# Variants of a helical minibinder against a GIY-YIG nuclease

A phenylalanine next to the target's C-terminus gave this site its most distinctive feature, an aromatic ring met by both helices of a 70-residue minibinder. The target was a GIY-YIG nuclease family protein from Alphaproteobacteria. All structures here were modeled, and every verdict on binding was a prediction drawn from those models, not a measurement.

Target sequence: MPAGVKASATGASKSKRKKVSAAEHEAAVADIKRHMEDYVLHPPSWRNYRSALPLKWQHVDFNRTSRALVPKKPGLYAFAVQPPHADFPPSSWLFYVGEVGATGSEKRTLWQRYKEYLNELEESIRAKVGTFIYRYRGYVRFYYCELDPAANDLKAMEMMLISALWPDGNINDFDADVARIRRAFS

Starting binder: GKEENRRILREELENIADQAKRKYRNLVKFVKESIENGGDDRILGIIVRIFLQEMQRLKVFALIALDKYG

Modelled complex:
């Protein structure tokens, strides 16, 4: 991944006046490696995200029955394809990050958003996210984190995650170069 | 039946292999073009990162095929 560290390090002149210890370097490498098996990270954006808030993620298998376990609270959510028997190392493909119940007068919840995705699959699939959920049905997990929008800027946190993870279903929220290059790989 | 599943598994894995070959060729092509056009490190980083994401997707696809038909 970014061996492009070389390019940014080349631009980092004497203004830092710090040296990274061997222990700090090893910790940074370990952090990157720990997360690469599940998704490909942009490490500076991931570190920025991790330092902002320690989030407690939970998940259910995405199906009608599991909705009962989804909280009627605002928060962040993500969809990932998780094959069974991927015990070690874990293997998944995260394809969408979203939020529900940000600022405003409407008090939408994770429970309601979950139902909206179920309805799309049962009635009419129109969005890219719905297509992914249908294609990989039986292997899709819904990850969620309850968050109080009065204490947390859910939109900003959503954008931080999208910047760190580049989920394929969020491509319109991103750099035109990323979108163009991703289409070229199709 | 088991015979049909084995045929389907073979077809799925062959399709995944074909996709991997095509995406690798695209990686080589895009890296060459980027270097020839001035070698912007940010663009090179985007190319490589997207390629790795595509490989992760193909890995997940293969594991699902093995679960369904293996």
């Amino acid at each position: 991944m970014p061996a492009g560290v070389k390019a940014s390090a080349t631009g980092a002149s004497k203004s830092k006046r710090k040296k990274v210890s061997a222990a700090e370097h090893e910790a940074a490498v370990a952090d990157i490696k720990r997360h690469m098996e599940d998704y490909v990270l942009h490490p500076p954006s991931w570190r920025n995200y991790r330092s902002a808030l320690p989030l407690k993620w939970q998940h259910v298998d995405f199906n009608r029955t599991s909705r009962a376990l989804v909280p009627k609270k605002p928060g962040l959510y993500a969809f990932a394809v998780q094959p069974p028997h991927a015990d070690f190392p874990p293997s998944s493909w995260l394809f969408y990050v979203g939020e529900v119940g940000a600022t405003g007068s409407e008090k939408r919840t994770l429970w309601q958003r979950y139902k909206e995705y179920l309805n799309e699959l049962e009635e009419s699939i129109r969005a890219k996210v719905g297509t992914f959920i249908y294609r990989y049905r039986g292997y899709v997990r819904f990850y969620y984190c309850e968050l109080d929008p009065a204490a947390n800027d859910l939109k900003a946190m959503e954008m931080m995650l999208i910047s760190a993870l580049w989920p394929d279903g969020n491509i319109n929220d991103f750099d035109a170069d990323v979108a163009r290059i991703r289409r070229a790989f199709s | 039946g088991k015979e049909e599943n084995r045929r389907i598994l073979r077809e799925e894995l062959e399709n995944i292999a074909d996709q991997a070959k095509r995406k690798y060729r695209n990686l080589v092509k895009f890296v060459k073009e980027s270097i020839e056009n001035g070698g912007d490190d940010r663009i090179l980083g985007i190319i490589v990162r997207i390629f790795l994401q595509e490989m992760q997707r193909l890995k997940v696809f293969a594991l699902i095929a093995l679960d369904k038909y293996g």

The binder's first helix lay against that ring, target Phe185, while its second ran from target Asp177 past Trp166 and Trp93 to Tyr139. Each round mutated the best design so far, called the baseline, and was compared with it.

## The first helix and target Phe185

Round 1 mutated binder phenylalanine 30 to leucine, where the ring had rested on target Ala184 and Phe185. The variant outperformed the start in silico and became the baseline. Leucine kept both partners, while the pose shifted and binder Leu52 left target Val40. The smaller side chain may have let the helices settle more comfortably.

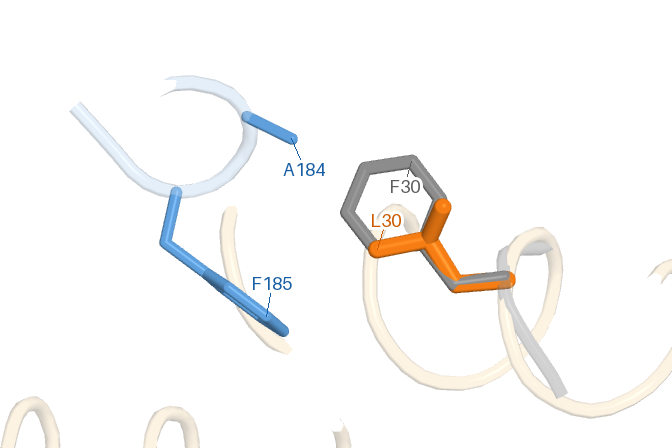
Phenylalanine 30 (gray) to leucine (orange) beside target Ala184 and Phe185 (blue), with the old binder laid onto the new pose. In every panel, a dashed line is a polar contact in that particular model; the text follows the consensus of the predictions, so the two can differ.

Round 2 changed binder asparagine 26 to methionine and aspartate 40 to serine. Asn26 had touched target Phe185 and hydrogen-bonded to the Ala184 backbone; Asp40, in the loop, had no lasting partner. The pair outperformed the baseline and was carried forward. Met26 lay against both target residues, while Ser40 stayed free. Nonpolar contact plausibly repaid the lost hydrogen bond, although neither mutation was tested alone.

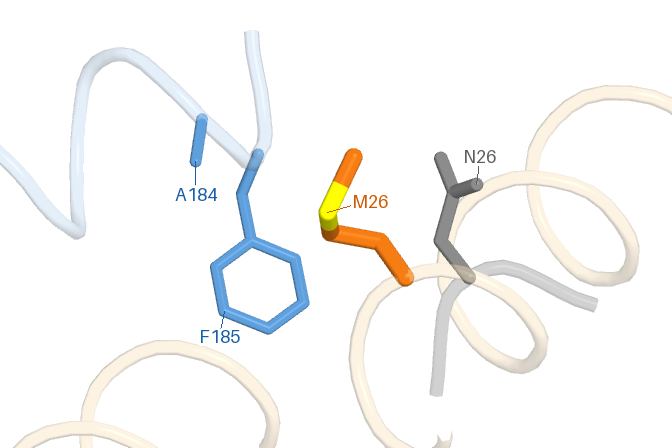
Asparagine 26 to methionine, with target Ala184 and Phe185.

## The second helix, from target Tyr139 to Trp166

In round 3, binder lysine 68, which leaned on target Tyr139, went to isoleucine. This underperformed in silico. Ile68 still reached the tyrosine, and contacts were gained elsewhere, so the contacts did not explain the decline.

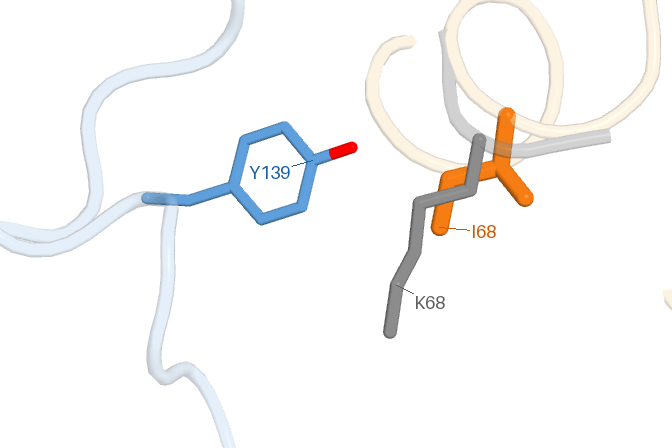
Lysine 68 to isoleucine, with target Tyr139.

Round 4 mutated binder arginine 57 to leucine, midway along the helix, where arginine had lain against target Trp93. The variant underperformed by a wide margin. In a shifted pose, Leu57 only grazed target Lys33, and binder Ile47 lost target Phe185. Arginine's long chain and flat charged tip suit an aromatic neighbor and may have helped position the helix.

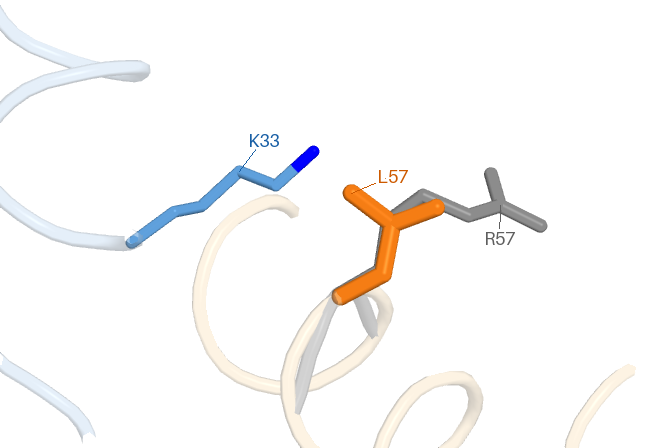
Arginine 57 to leucine near target Lys33, with the old binder laid onto the new pose.

Round 5 combined binder leucine 52 to valine with leucine 63 to valine; the leucines had touched target Met36 and Pro83, respectively. Together they underperformed the baseline. Both partners were retained, so the cost may have come from valine's shorter reach or its poorer fit to a helical backbone.

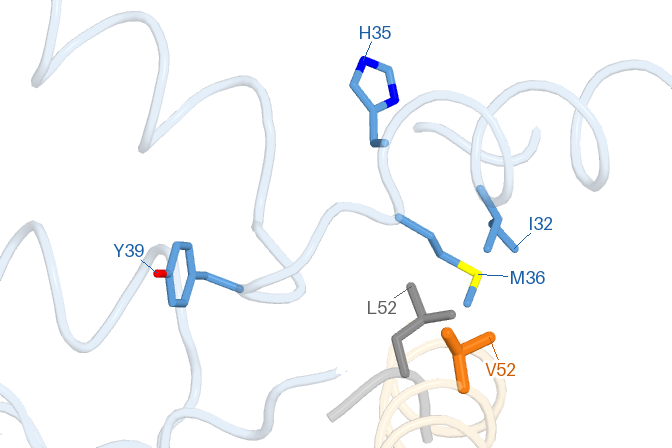
Leucine 52 to valine, with target Ile32, His35, Met36 and Tyr39.

Round 6 took binder arginine 49 to tryptophan. The arginine had contacted target Trp166 and hydrogen-bonded to the Ala164 backbone. Predicted binding was about level, and the baseline stayed. Trp49 spread across target Leu41, His42 and Trp166, perhaps trading the hydrogen bond for a comparable gain in buried surface.

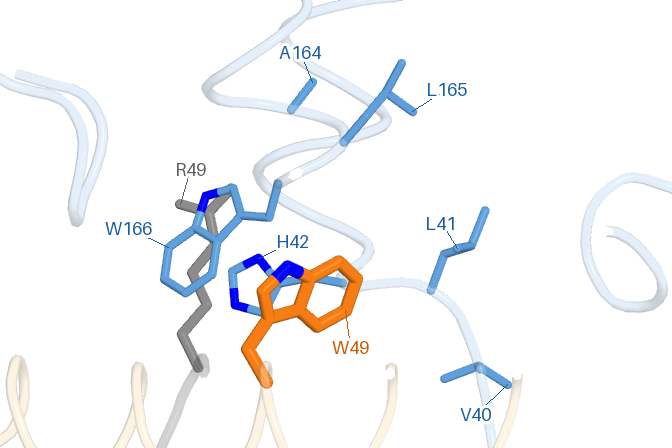
Arginine 49 to tryptophan, with target Leu41, His42, Ala164 and Trp166.

Round 7 paired binder isoleucine 47 to arginine with arginine 49 to tyrosine. Ile47 had sat against target Ile181 and Phe185, and Arg49 against Ala164 and Trp166. In silico, the combination underperformed. The pose moved, with Tyr49 meeting target His42, Pro43 and Trp166, while Arg47 lost Phe185 and approached target Arg180. Since position 49 had tolerated an aromatic ring, charge repulsion and lost packing at 47 seemed the likelier causes.

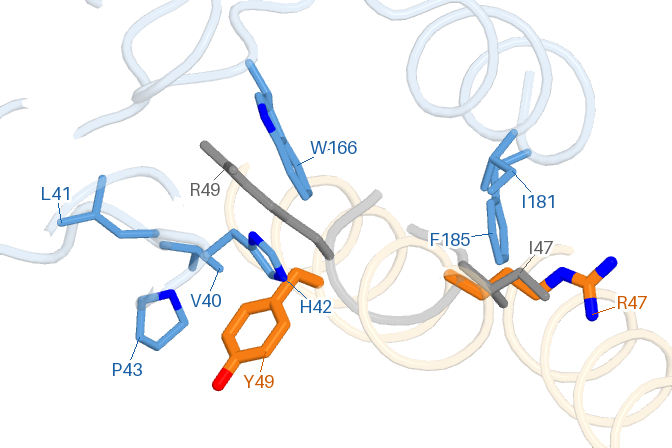
Arginine 49 to tyrosine and isoleucine 47 to arginine, with target His42, Pro43, Trp166, Ile181 and Phe185.

## Around target Trp93 and Tyr136

Round 8 changed binder arginine 57 to methionine and lysine 59 to leucine. Arg57 had rested on target Trp93, while Lys59 had only brushed Ser91. The variant underperformed severely. It could not be placed reliably on the target, so its contacts were unknown. The result echoed round 4, though the mutation at 59 could have contributed.

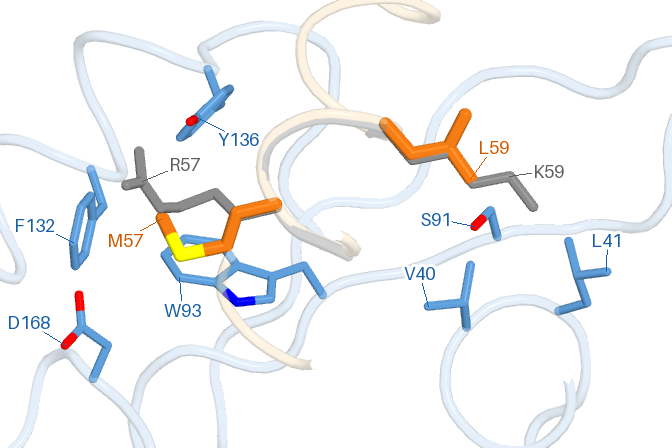
Arginine 57 to methionine and lysine 59 to leucine, laid onto the earlier pose near target Ser91 and Trp93.

Round 9 mutated binder glutamate 54 to asparagine and isoleucine 64 to asparagine. Glu54 had sat near the similarly charged target Asp168, and Ile64 against Tyr139. This design underperformed the baseline. In an altered pose, Asn54 touched target Phe185 and Asn64 hydrogen-bonded to target Lys33. Losing the nonpolar contact with Tyr139 probably outweighed any relief from repulsion.

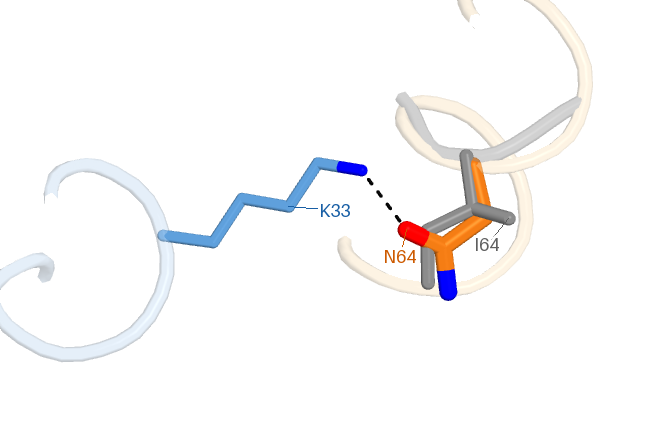
Isoleucine 64 to asparagine near target Lys33, with the old binder laid onto the new pose.

Round 10 brought binder valine 60 to phenylalanine and aspartate 67 to valine. Val60 had nestled among target Val81, Pro83, Ser91, Ser92 and Trp93; Asp67 had touched Pro84 and hydrogen-bonded to Tyr139. The pair greatly underperformed in silico. The binder moved, putting Phe60 against target Val29, Ala30 and Lys33, and Val67 against His25. The ring may have been too large for valine's niche, but that effect could not be separated from the lost hydrogen bond.

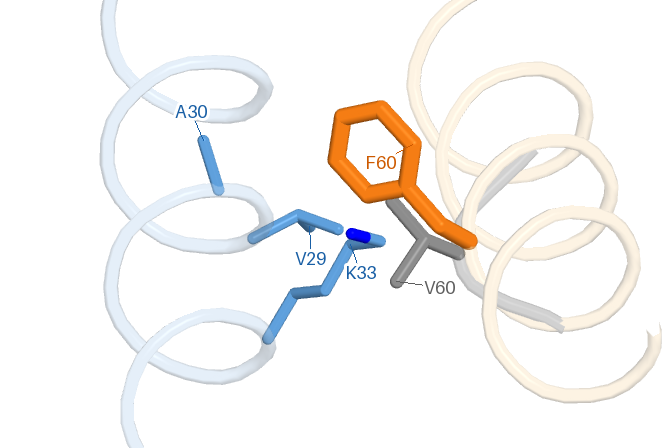
Valine 60 to phenylalanine near target Val29, Ala30 and Lys33, with the old binder laid onto the new pose.

Round 11 changed binder arginine 49 to isoleucine and phenylalanine 61 to glutamine. Arg49 had engaged target Trp166 and the Ala164 backbone, and Phe61 had lain on Tyr136. The variant outperformed the baseline and replaced it. Ile49 met target His42 and Trp166, while Gln61 stayed against Tyr136 and added a hydrogen bond to it. Either compact packing at 49 or an amide suited to tyrosine's hydroxyl could have helped.

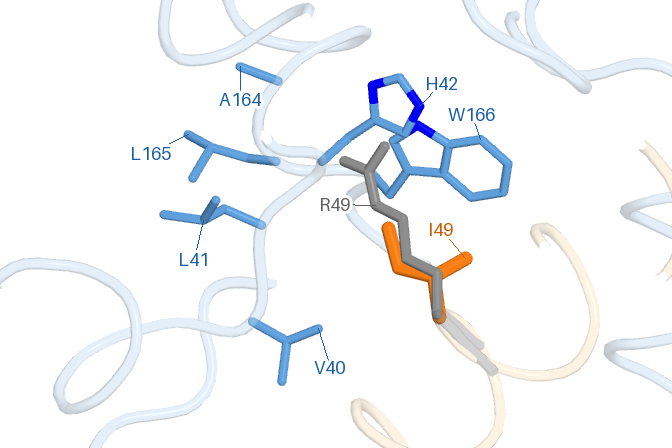
Arginine 49 to isoleucine, with target His42, Ala164 and Trp166.

Round 12 combined binder arginine 57 to lysine with isoleucine 64 to serine. Arg57 had touched target Trp93, close to the positive Arg135, and Ile64 had touched Tyr139. The design underperformed heavily, and no dependable pose emerged. Keeping a positive charge at 57 was not enough in this pairing; arginine's shape, the nonpolar bulk at 64, or both may have been missed.

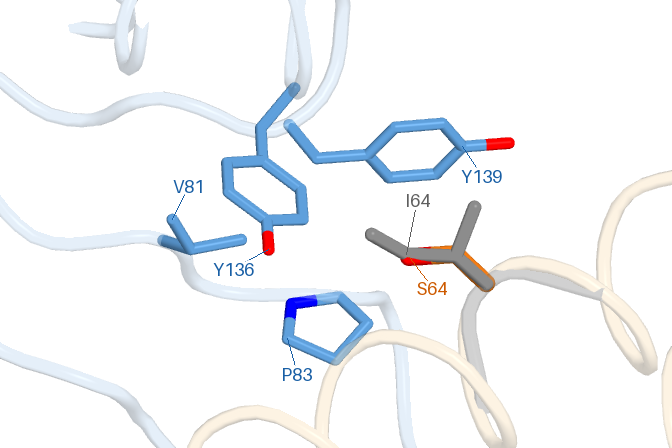
Isoleucine 64 to serine, laid onto the earlier pose near target Val81, Pro83, Tyr136 and Tyr139.

## Target Trp166 and the acidic edge

Round 13 mutated binder glutamine 53 to tryptophan. The glutamine had contacted target Val40 and hydrogen-bonded to the Leu165 backbone. In silico, this single mutation underperformed by a large margin. Trp53 touched target Val40, Trp93, Leu165, Trp166 and Arg182, but the hydrogen bond was gone. Broader contact apparently could not make up for crowding or for leaving a backbone group without its partner.

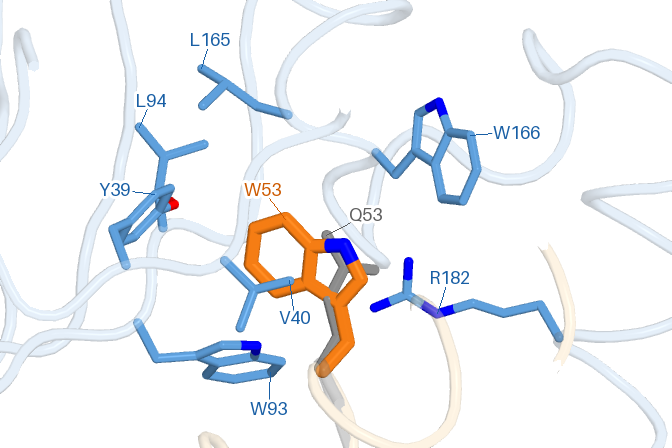
Glutamine 53 to tryptophan, with target Val40, Trp93, Leu165, Trp166 and Arg182.

Round 14 took binder isoleucine 46 to arginine and isoleucine 47 to valine. Ile46 had fitted against target Trp166, Val178 and Ile181, and Ile47 against Ile181 and Phe185. The baseline outperformed this variant. Arg46 formed a salt bridge with target Asp175 but lost Ile181, while Val47 kept its partners. Thinner nonpolar packing may have cost more than the bridge returned.

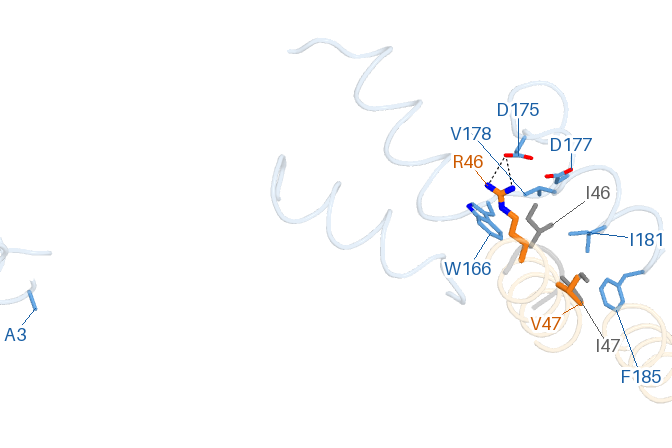
Isoleucine 46 to arginine and isoleucine 47 to valine, with target Trp166, Asp175, Ile181 and Phe185.

Round 15 paired binder isoleucine 46 to lysine with glutamine 61 to methionine. Ile46 had covered the same nonpolar patch, and Gln61 had hydrogen-bonded to target Tyr136. The result was roughly a tie, leaving the baseline in place. Lys46 bridged to target Asp175 and Asp177 as binder Arg42 lost those same partners, suggesting an exchange with little net gain. Met61 touched Tyr136 without a hydrogen bond.

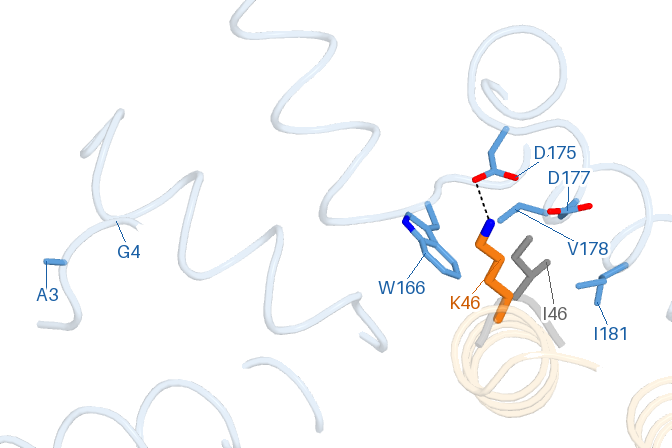
Isoleucine 46 to lysine, with target Trp166, Asp175, Asp177, Val178 and Ile181.

## The interface as a whole

The best design came from round 11 and far outperformed the start in silico. It carried Met26, Leu30, Ser40, Ile49 and Gln61.

Final binder: GKEENRRILREELENIADQAKRKYRMLVKLVKESIENGGSDRILGIIVIIFLQEMQRLKVQALIALDKYG

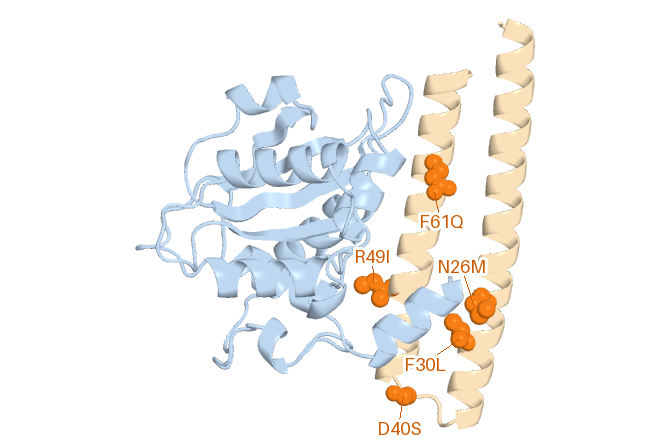
The final complex, with the target pale blue, the binder pale orange and side chains that differ from the start as orange spheres.

The predictions favored a nonpolar cradle for target Phe185, including binder Met26, Leu30 and Ile47 alongside the unvaried Ile50 and Phe51. Along the second helix, they favored glutamine at 53 to reach the target backbone and arginine at 57 against target Trp93, both supported by single mutations. Paired mutations suggested a small nonpolar residue at 60, leucines at 52 and 63, and, beside target Tyr139, a nonpolar residue at 64 and a hydrogen-bonding one at 67. Lysine was preferred to isoleucine at 68.

Binder positions 46, 49 and 61 allowed more variety, with Ile49 and Gln61 favored together, and one positive side chain seemed sufficient for target Asp175 and Asp177. The predictions argued against bulky rings at 53 or 60, a positive charge at 47 and small polar residues at 64.